Tuning a minibinder against nucleoside 2-deoxyribosyltransferase

Our target is a nucleoside 2-deoxyribosyltransferase from Actinomycetes: MMTTIFVAAPKPRTWPLTLDQFAARLGERWPQAEIFAHHAPVSDEDYLDFQLELEGMTRTASYYDRSNLILSDGDPEFWADTIVWFLGLLPAGADAVAMVEVNPEYTAPIPPGADAETIRTLLDGLAEAE

Our starting binder has 75 residues: RRREYRESYELYEEVFREEARGFPRERYRHLYRAFRAEYLPAVYYGGFYEFSRSELRDILRRIIDEDDRRRRRFR

Backbone model:
Amino acid sequence: MMTTIFVAAPKPRTWPLTLDQFAARLGERWPQAEIFAHHAPVSDEDYLDFQLELEGMTRTASYYDRSNLILSDGDPEFWADTIVWFLGLLPAGADAVAMVEVNPEYTAPIPPGADAETIRTLLDGLAEAE
Amino acid sequence: RRREYRESYELYEEVFREEARGFPRERYRHLYRAFRAEYLPAVYYGGFYEFSRSELRDILRRIIDEDDRRRRRFR
Repeated sequence: MMTTIFVAAPKPRTWPLTLDQFAARLGERWPQAEIFAHHAPVSDEDYLDFQLELEGMTRTASYYDRSNLILSDGDPEFWADTIVWFLGLLPAGADAVAMVEVNPEYTAPIPPGADAETIRTLLDGLAEAE
Repeated sequence: RRREYRESYELYEEVFREEARGFPRERYRHLYRAFRAEYLPAVYYGGFYEFSRSELRDILRRIIDEDDRRRRRFR
């Protein structure tokens, strides 16, 4: 089942990765990505919305300045490699927390150095938590 | 207090369909993502909220207004 995946810096910490830095690194990995700048009026935060054409489908995601990555239109197996890539953009030892939209009362820290299998298993576990 | 995904999701979906009725498909999809982009951080950073119908409408209308302003700036 597709769900929205949320990867965030835990409060009160933020990540040093700015929107400009994220956009540059995104363009290196996916040169054909379309990137749009937006403002979130309720949270009063700037973010990038971006679209990737992968496996014949449009895949969408957002990055908020220094604070979170939101991945839509996929499942943990699909997004796990992208999350590993994203975490590699952060300084060693940066904290990250995962949550899935279908079961948002449960969150989990992402282990340092997590590979794609670890990420996929973690996210599947969050979706099924009771 | 209950934490059932189904009830919260149904209200969220209902409100979105009501307020986004008639928009072109690509704008509809963008607004839906923007709505989630406000919702998920609010849940995580502010604790799990149960938004009322009127609160969800207000959030979505603010998102629509922001999108309208963005579109005006470019045309």

Let's begin with the site. The binder's second helix lies across the target's strands, setting Leu40, Pro41 and Tyr44 against a hydrophobic surface that includes target Phe6, Ile70 and Met99. Binder Arg33 and Arg36 form salt bridges with target Asp49 and Glu101, respectively, while binder Glu38 and the third helix meet the target stretch from His38 to Ser43. Both chains have a proline at position 41, so watch which is which.

Every structure and binding verdict here comes from prediction, and nothing has been measured. Each mutant is made from, and compared with, the best design so far, which we call the template.

With His30→Phe/Ile59→Met, the binder is predicted to hold the target more tightly. Both positions keep their partners, Phe30 against target His38 and Met59 against target Val42, and binder Arg29 gains a salt bridge to target Asp73. A less polar ring and a more flexible hydrophobic chain may fit better, though we cannot divide the credit. This mutant becomes the template.

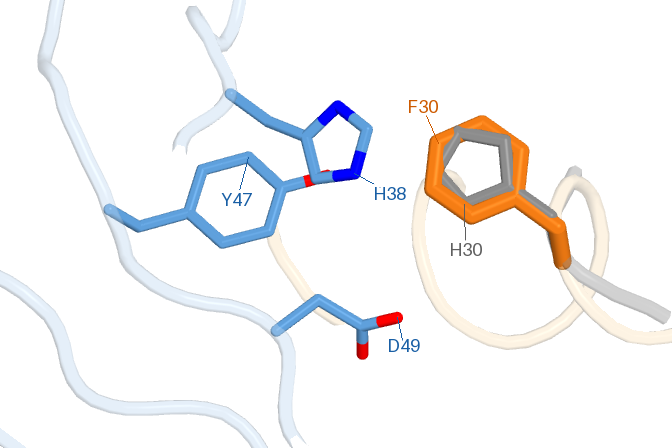
His30→Phe, with the old side chain in gray, the new one in orange, and target His38, Tyr47 and Asp49 in blue. Dashes in these pictures mark polar contacts in a single prediction; only those that persist from model to model count as bonds in the text.

Phe30→Asn/Arg33→Lys/Glu38→Tyr/Tyr45→Asp is expected to impair binding severely. The mutant cannot be placed reliably, so we reason from the old contacts. Binder Glu38 hydrogen bonds to target Val42 and Ser43, and binder Tyr45 to the backbone of target Ala9 and Ser67. Replacements so different in size and charge probably cannot reproduce those bonds. We keep the template.

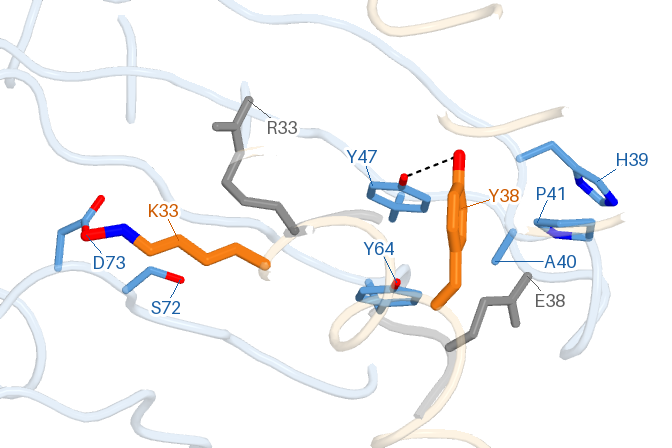
Glu38→Tyr and Arg33→Lys, with target residues including Ala40, Tyr47, Tyr64 and Asp73.

What Arg3→Gln/Tyr5→Glu/Ala34→Asp/Glu66→His does, basically, is cut predicted binding sharply, and we set it aside. No dependable complex emerges. In the template, binder Tyr5 rests against target Pro104 and Glu105, so a glutamate there might be repelled. But binder Ala34 grazes target Tyr47, and binder Glu66 meets target His39 and Pro41, so there are other suspects.

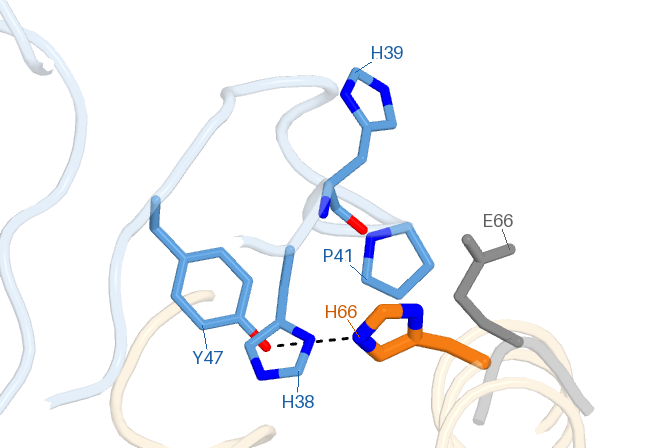
Glu66→His beside target His38, His39, Pro41 and Tyr47.

Per the model, Arg2→Glu/Glu13→Gln/Glu38→Phe probably impairs recognition of the target badly. Its placement is uncertain, but two changes look costly. Reversing the charge of binder Arg2 would undo its salt bridge with target Glu105, and a phenylalanine side chain at binder position 38 cannot hydrogen bond to the target loop. The template stands.

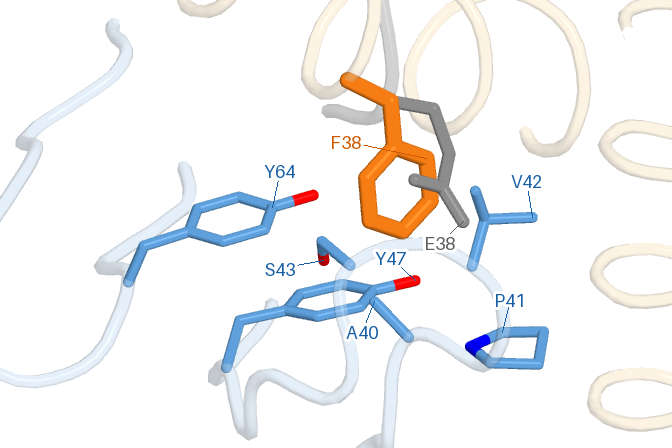
Glu38→Phe with target Ala40 through Ser43, Tyr47 and Tyr64.

As for Arg36→Asn/Tyr44→Met/Tyr45→Gln/Ile63→Tyr, this mutant is predicted to bind far more loosely, and we drop it. There is no trustworthy arrangement to inspect. It gives up the charge that pairs with target Glu101, the Tyr44 ring that spreads over target Phe6, Ala8, Val97 and Met99, and the neighboring tyrosine as well. Any of these losses could matter.

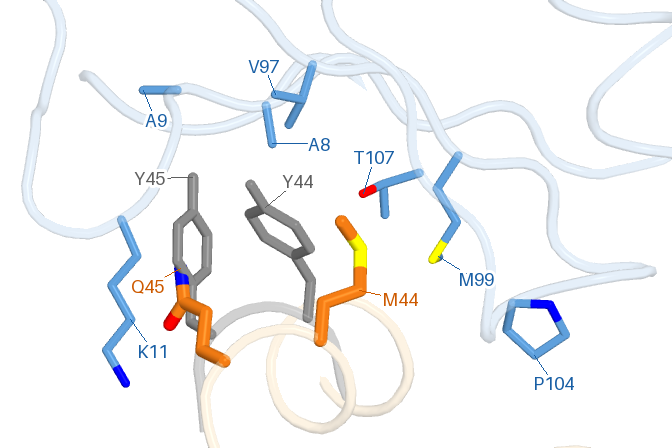
Tyr44→Met and Tyr45→Gln, with target residues including Ala8, Lys11, Val97 and Met99.

Tyr5→Arg/Tyr9→Arg/Glu38→Tyr/Leu40→Ala is expected to weaken binding greatly, so the template stays. Again the binder has no convincing position. Its Leu40 normally sits among target Thr4, Phe6, Met99 and Glu101, and alanine would probably leave a gap there. Glu38 is also gone, however, so we cannot blame one position.

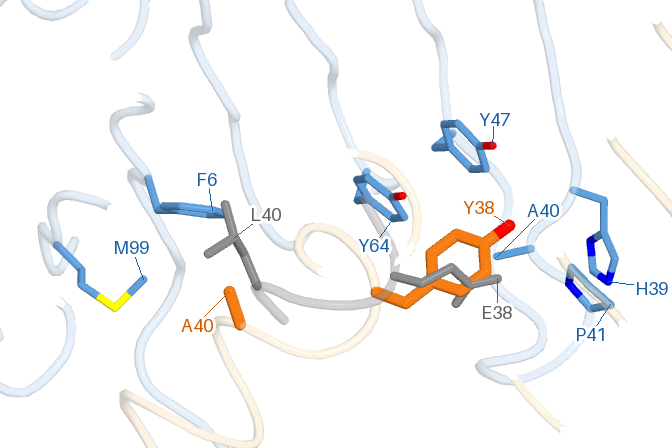
Glu38→Tyr and Leu40→Ala, with target residues including Phe6, Ala40, Tyr64 and Met99.

What Phe30→Leu/Val43→Ile/Tyr45→Leu does is reduce computed binding steeply. Binder Leu30 loses touch with target His38. Binder Leu45 cannot make the tyrosine's hydrogen bonds, and it lies against target Met99 and Thr107 instead of Lys11. That suggests the binder shifts when a polar anchor is lost. None of these changes goes forward from this mutant.

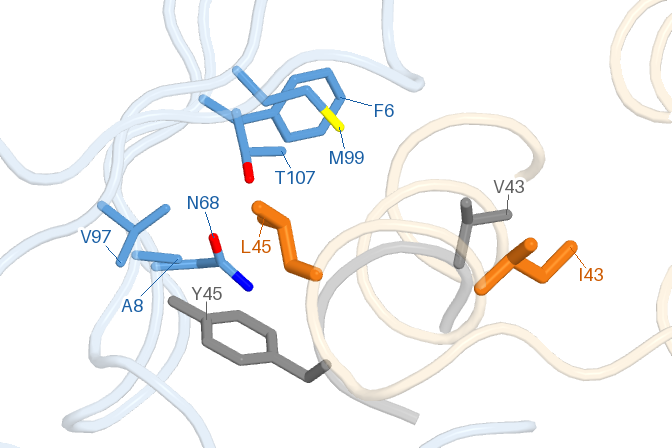
Tyr45→Leu and Val43→Ile, with the old binder laid onto the new pose, near target Phe6, Asn68, Met99 and Thr107.

According to the model, Arg36→Lys/Tyr49→Phe/Glu50→Asp/Arg70→Trp probably enhances recognition. Binder Lys36 preserves the salt bridge to target Glu101, and the changed loop residues make no lasting contact. Binder Trp70 keeps the arginine's contact with target His38, reaches target Phe36, and hydrogen bonds to His38 and the backbone of target Ala37. Its broad ring is a plausible source of the gain, though it is not tested alone. All four changes enter the template.

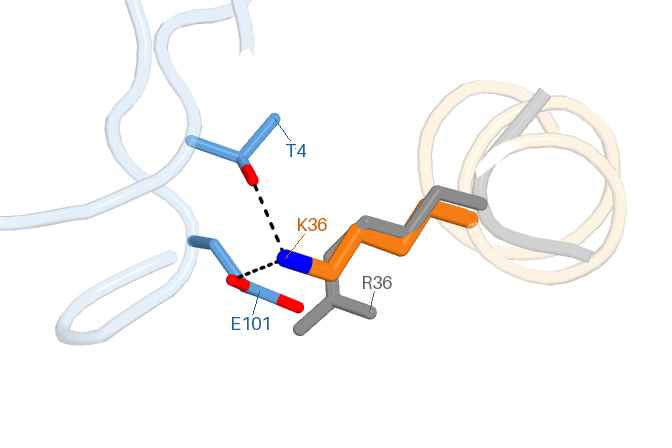
Arg36→Lys beside target Thr4 and Glu101.

With Arg1→Lys/Tyr9→Arg/Asp65→Glu, the binder is predicted to bind about as well as the template, which we retain. You might expect binder Arg9 to pair with target Glu101, where the tyrosine rested, but it only brushes that residue and Val102. Binder positions 1 and 65 have little or no contact either way.

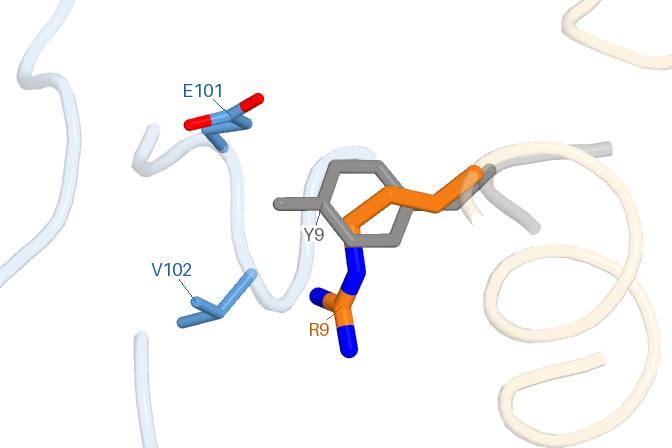
Tyr9→Arg near target Glu101 and Val102.

Glu38→Ala/Leu40→Lys is expected to damage binding heavily, and we leave it behind. The complex is too uncertain to read. Alanine lacks the carboxylate that holds target Val42 and Ser43, while lysine would bring a charge against hydrophobic target Phe6 and Met99. Either might be enough.

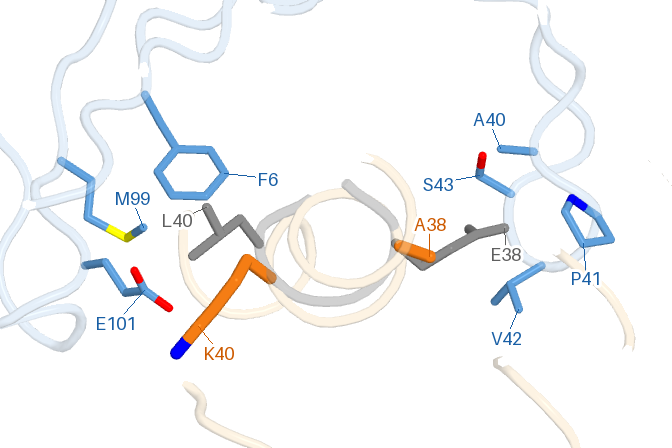
Leu40→Lys and Glu38→Ala, with target residues including Phe6, Val42, Ser43 and Met99.

What Tyr9→Leu/Glu66→His does is lower predicted binding. Binder Leu9 still meets target Glu101, and binder His66 still meets target His39 and Pro41, so the local contacts do not explain it. Elsewhere some contacts appear and others vanish, including that of binder Trp70 with target Phe36. The template is unchanged.

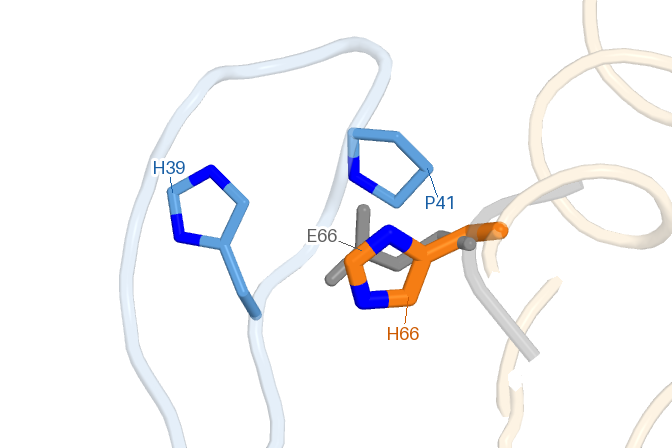
Glu66→His against target His39 and Pro41.

Per the model, Phe30→Tyr/Arg33→Leu probably impairs recognition. Binder Tyr30 leaves target His38 and hydrogen bonds to target Gln51. Binder Leu33 touches target Asp49 but cannot form the arginine's salt bridge, and binder Trp70 loses its bond to the target backbone. The new contacts seem not to repay the old, and we keep the template.

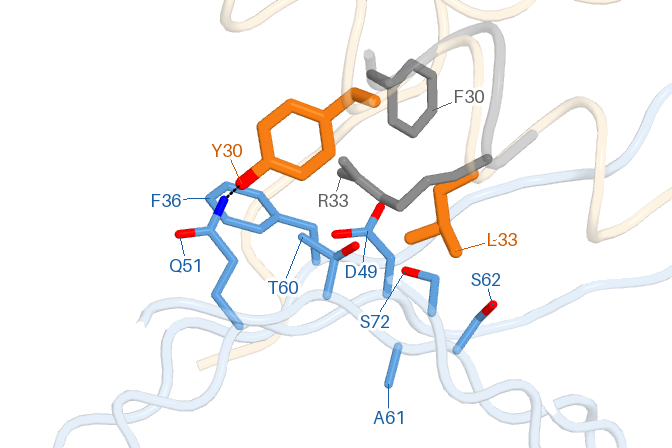
Arg33→Leu and Phe30→Tyr, with target residues including Asp49, Gln51, Thr60 and Ala61.

Turning to Arg33→Ala/Lys36→Arg/Tyr45→Phe/Arg62→Lys, the prediction is looser binding, so we pass it over. Binder Ala33 loses the bridge to target Asp49, and binder Lys62 lacks the arginine's hydrogen bond to target Pro41. Without a hydroxyl, binder Phe45 moves onto the hydrophobic surface around target Phe6, Met99 and Thr107. Leucine moved similarly, which hints that tyrosine's hydrogen bonds help position this helix.

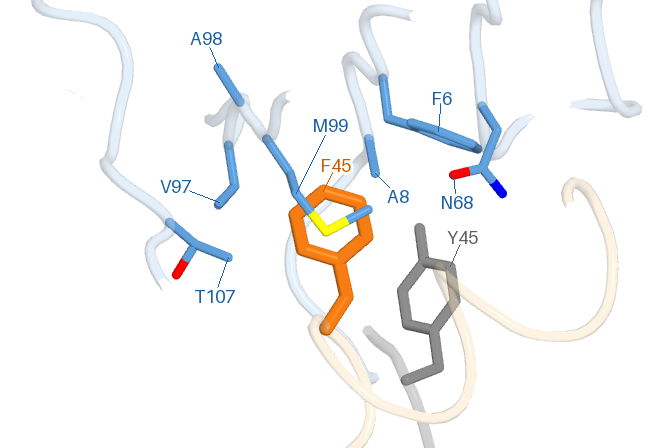
Tyr45→Phe, with target residues including Phe6, Ala8, Val97, Met99 and Thr107.

Ala37→Gly/Pro41→Met/Ile63→Val is expected to improve binding greatly. Binder Met41 keeps the proline's contact with target Phe6 and trades target Ile70 for Ser43 and Tyr64. The smaller Gly37 and Val63 only skim the target, and position 37 loses its backbone hydrogen bond to target Tyr64. Methionine may fill this space better, and removing a proline may relax the helix, but the changes are not separated. This is our new template.

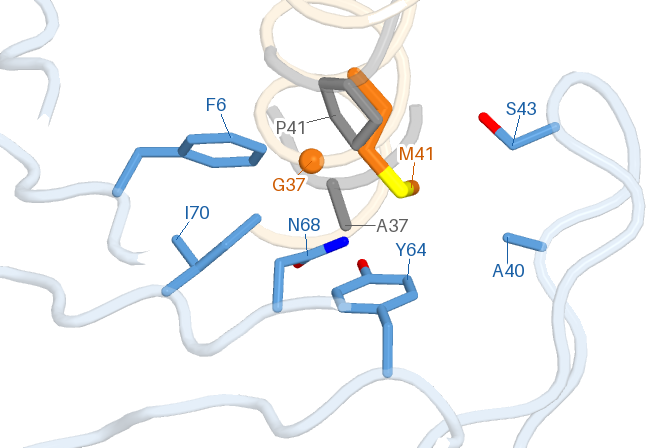
Pro41→Met and Ala37→Gly, with target residues including Phe6, Ser43, Tyr64 and Ile70.

What Tyr9→Glu/Leu40→Met does, basically, is leave predicted binding as it was. Binder Met40 meets the same target residues as leucine, consistent with a site that accepts either hydrophobic chain. Binder Glu9 puts a like charge near target Glu101 in place of a hydrogen bond, but binder Tyr12 now bonds to that glutamate, perhaps compensating. We do not adopt either change.

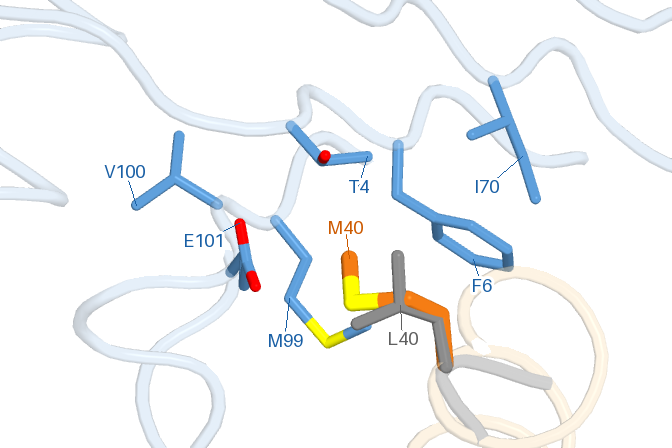
Leu40→Met, with target residues including Thr4, Phe6, Met99 and Glu101.

In the model, Arg33→Ser/Leu40→Arg probably impairs recognition severely. Binder Ser33 loses the salt bridge to target Asp49. Binder Arg40 stays beside target Glu101 but abandons Thr4, Phe6 and Met99, and binder Tyr44 loses the template's hydrogen bonds to the backbone of target Ala9 and Lys11. A charge seems poorly suited to this patch, although the lost bridge may share the blame. The template holds.

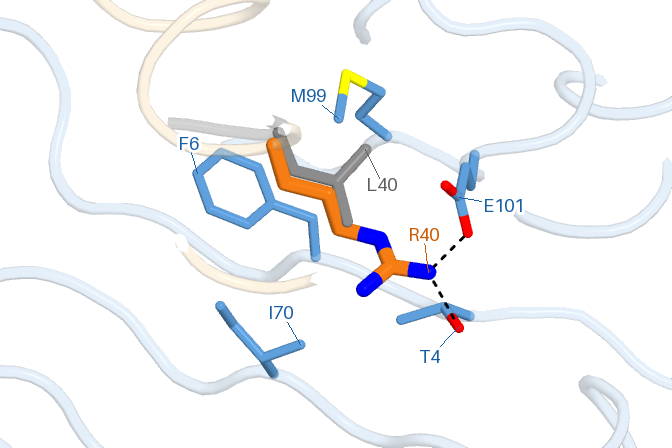
Leu40→Arg among target Thr4, Phe6, Ile70, Met99 and Glu101.

With Arg1→Ser/Arg6→Leu/Leu11→Ile/Val43→Ile, the binder is predicted to bind more tightly. Where binder Arg6 had no stable partner, Leu6 meets target Met2, joined by binder Tyr5 and Tyr9. Binder Ile43 keeps valine's contact with target Pro104, while Ser1 and Ile11 make little or no contact. The small hydrophobic cluster around Met2 may explain the gain, and we carry all four changes forward.

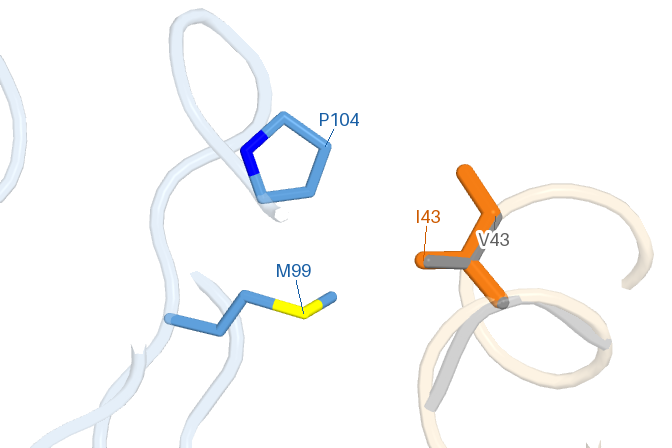
Val43→Ile near target Met99 and Pro104.

That gives us the best design overall, predicted to bind far better than the start: SRREYLESYEIYEEVFREEARGFPRERYRFLYRAFKGEYLMAIYYGGFFDFSRSELRDMLRRVIDEDDRWRRRFR

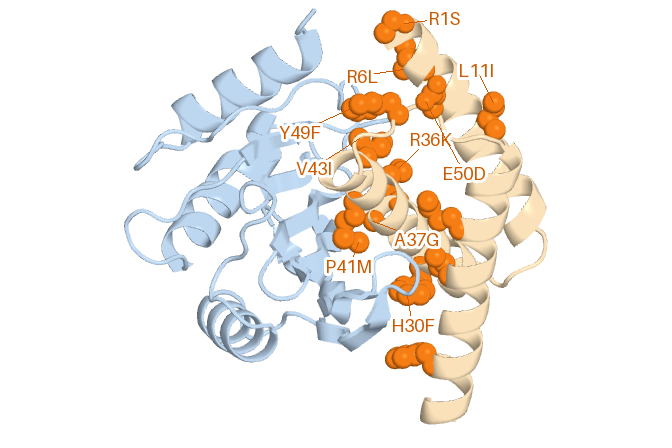
The whole final complex, with the target in pale blue, the binder in pale orange, and side chains that differ from the start as orange spheres.

So what does this target want? The predictions favor a hydrophobic center on the binder's second helix: leucine or methionine at 40, methionine at 41 alongside Gly37, and Tyr44, together covering target Phe6, Tyr64 and Met99. Around it they favor polar anchors on the binder, with Glu38 bonding to target Val42 and Ser43, Tyr45 beside target Lys11 and Asn68, Arg33 paired with target Asp49, and lysine or arginine at 36 paired with target Glu101. At the edges, the favored design sets Phe30 and Trp70 against target His38, Met59, Arg62 and Glu66 along the adjoining target loop, and Leu6 against target Met2.

The predictions disfavor mutants that put a charged or tiny side chain at binder position 40, or that replace binder Arg33, Glu38 or Tyr45. Since every mutant carries several changes, each of these preferences is an inference from the pattern as a whole.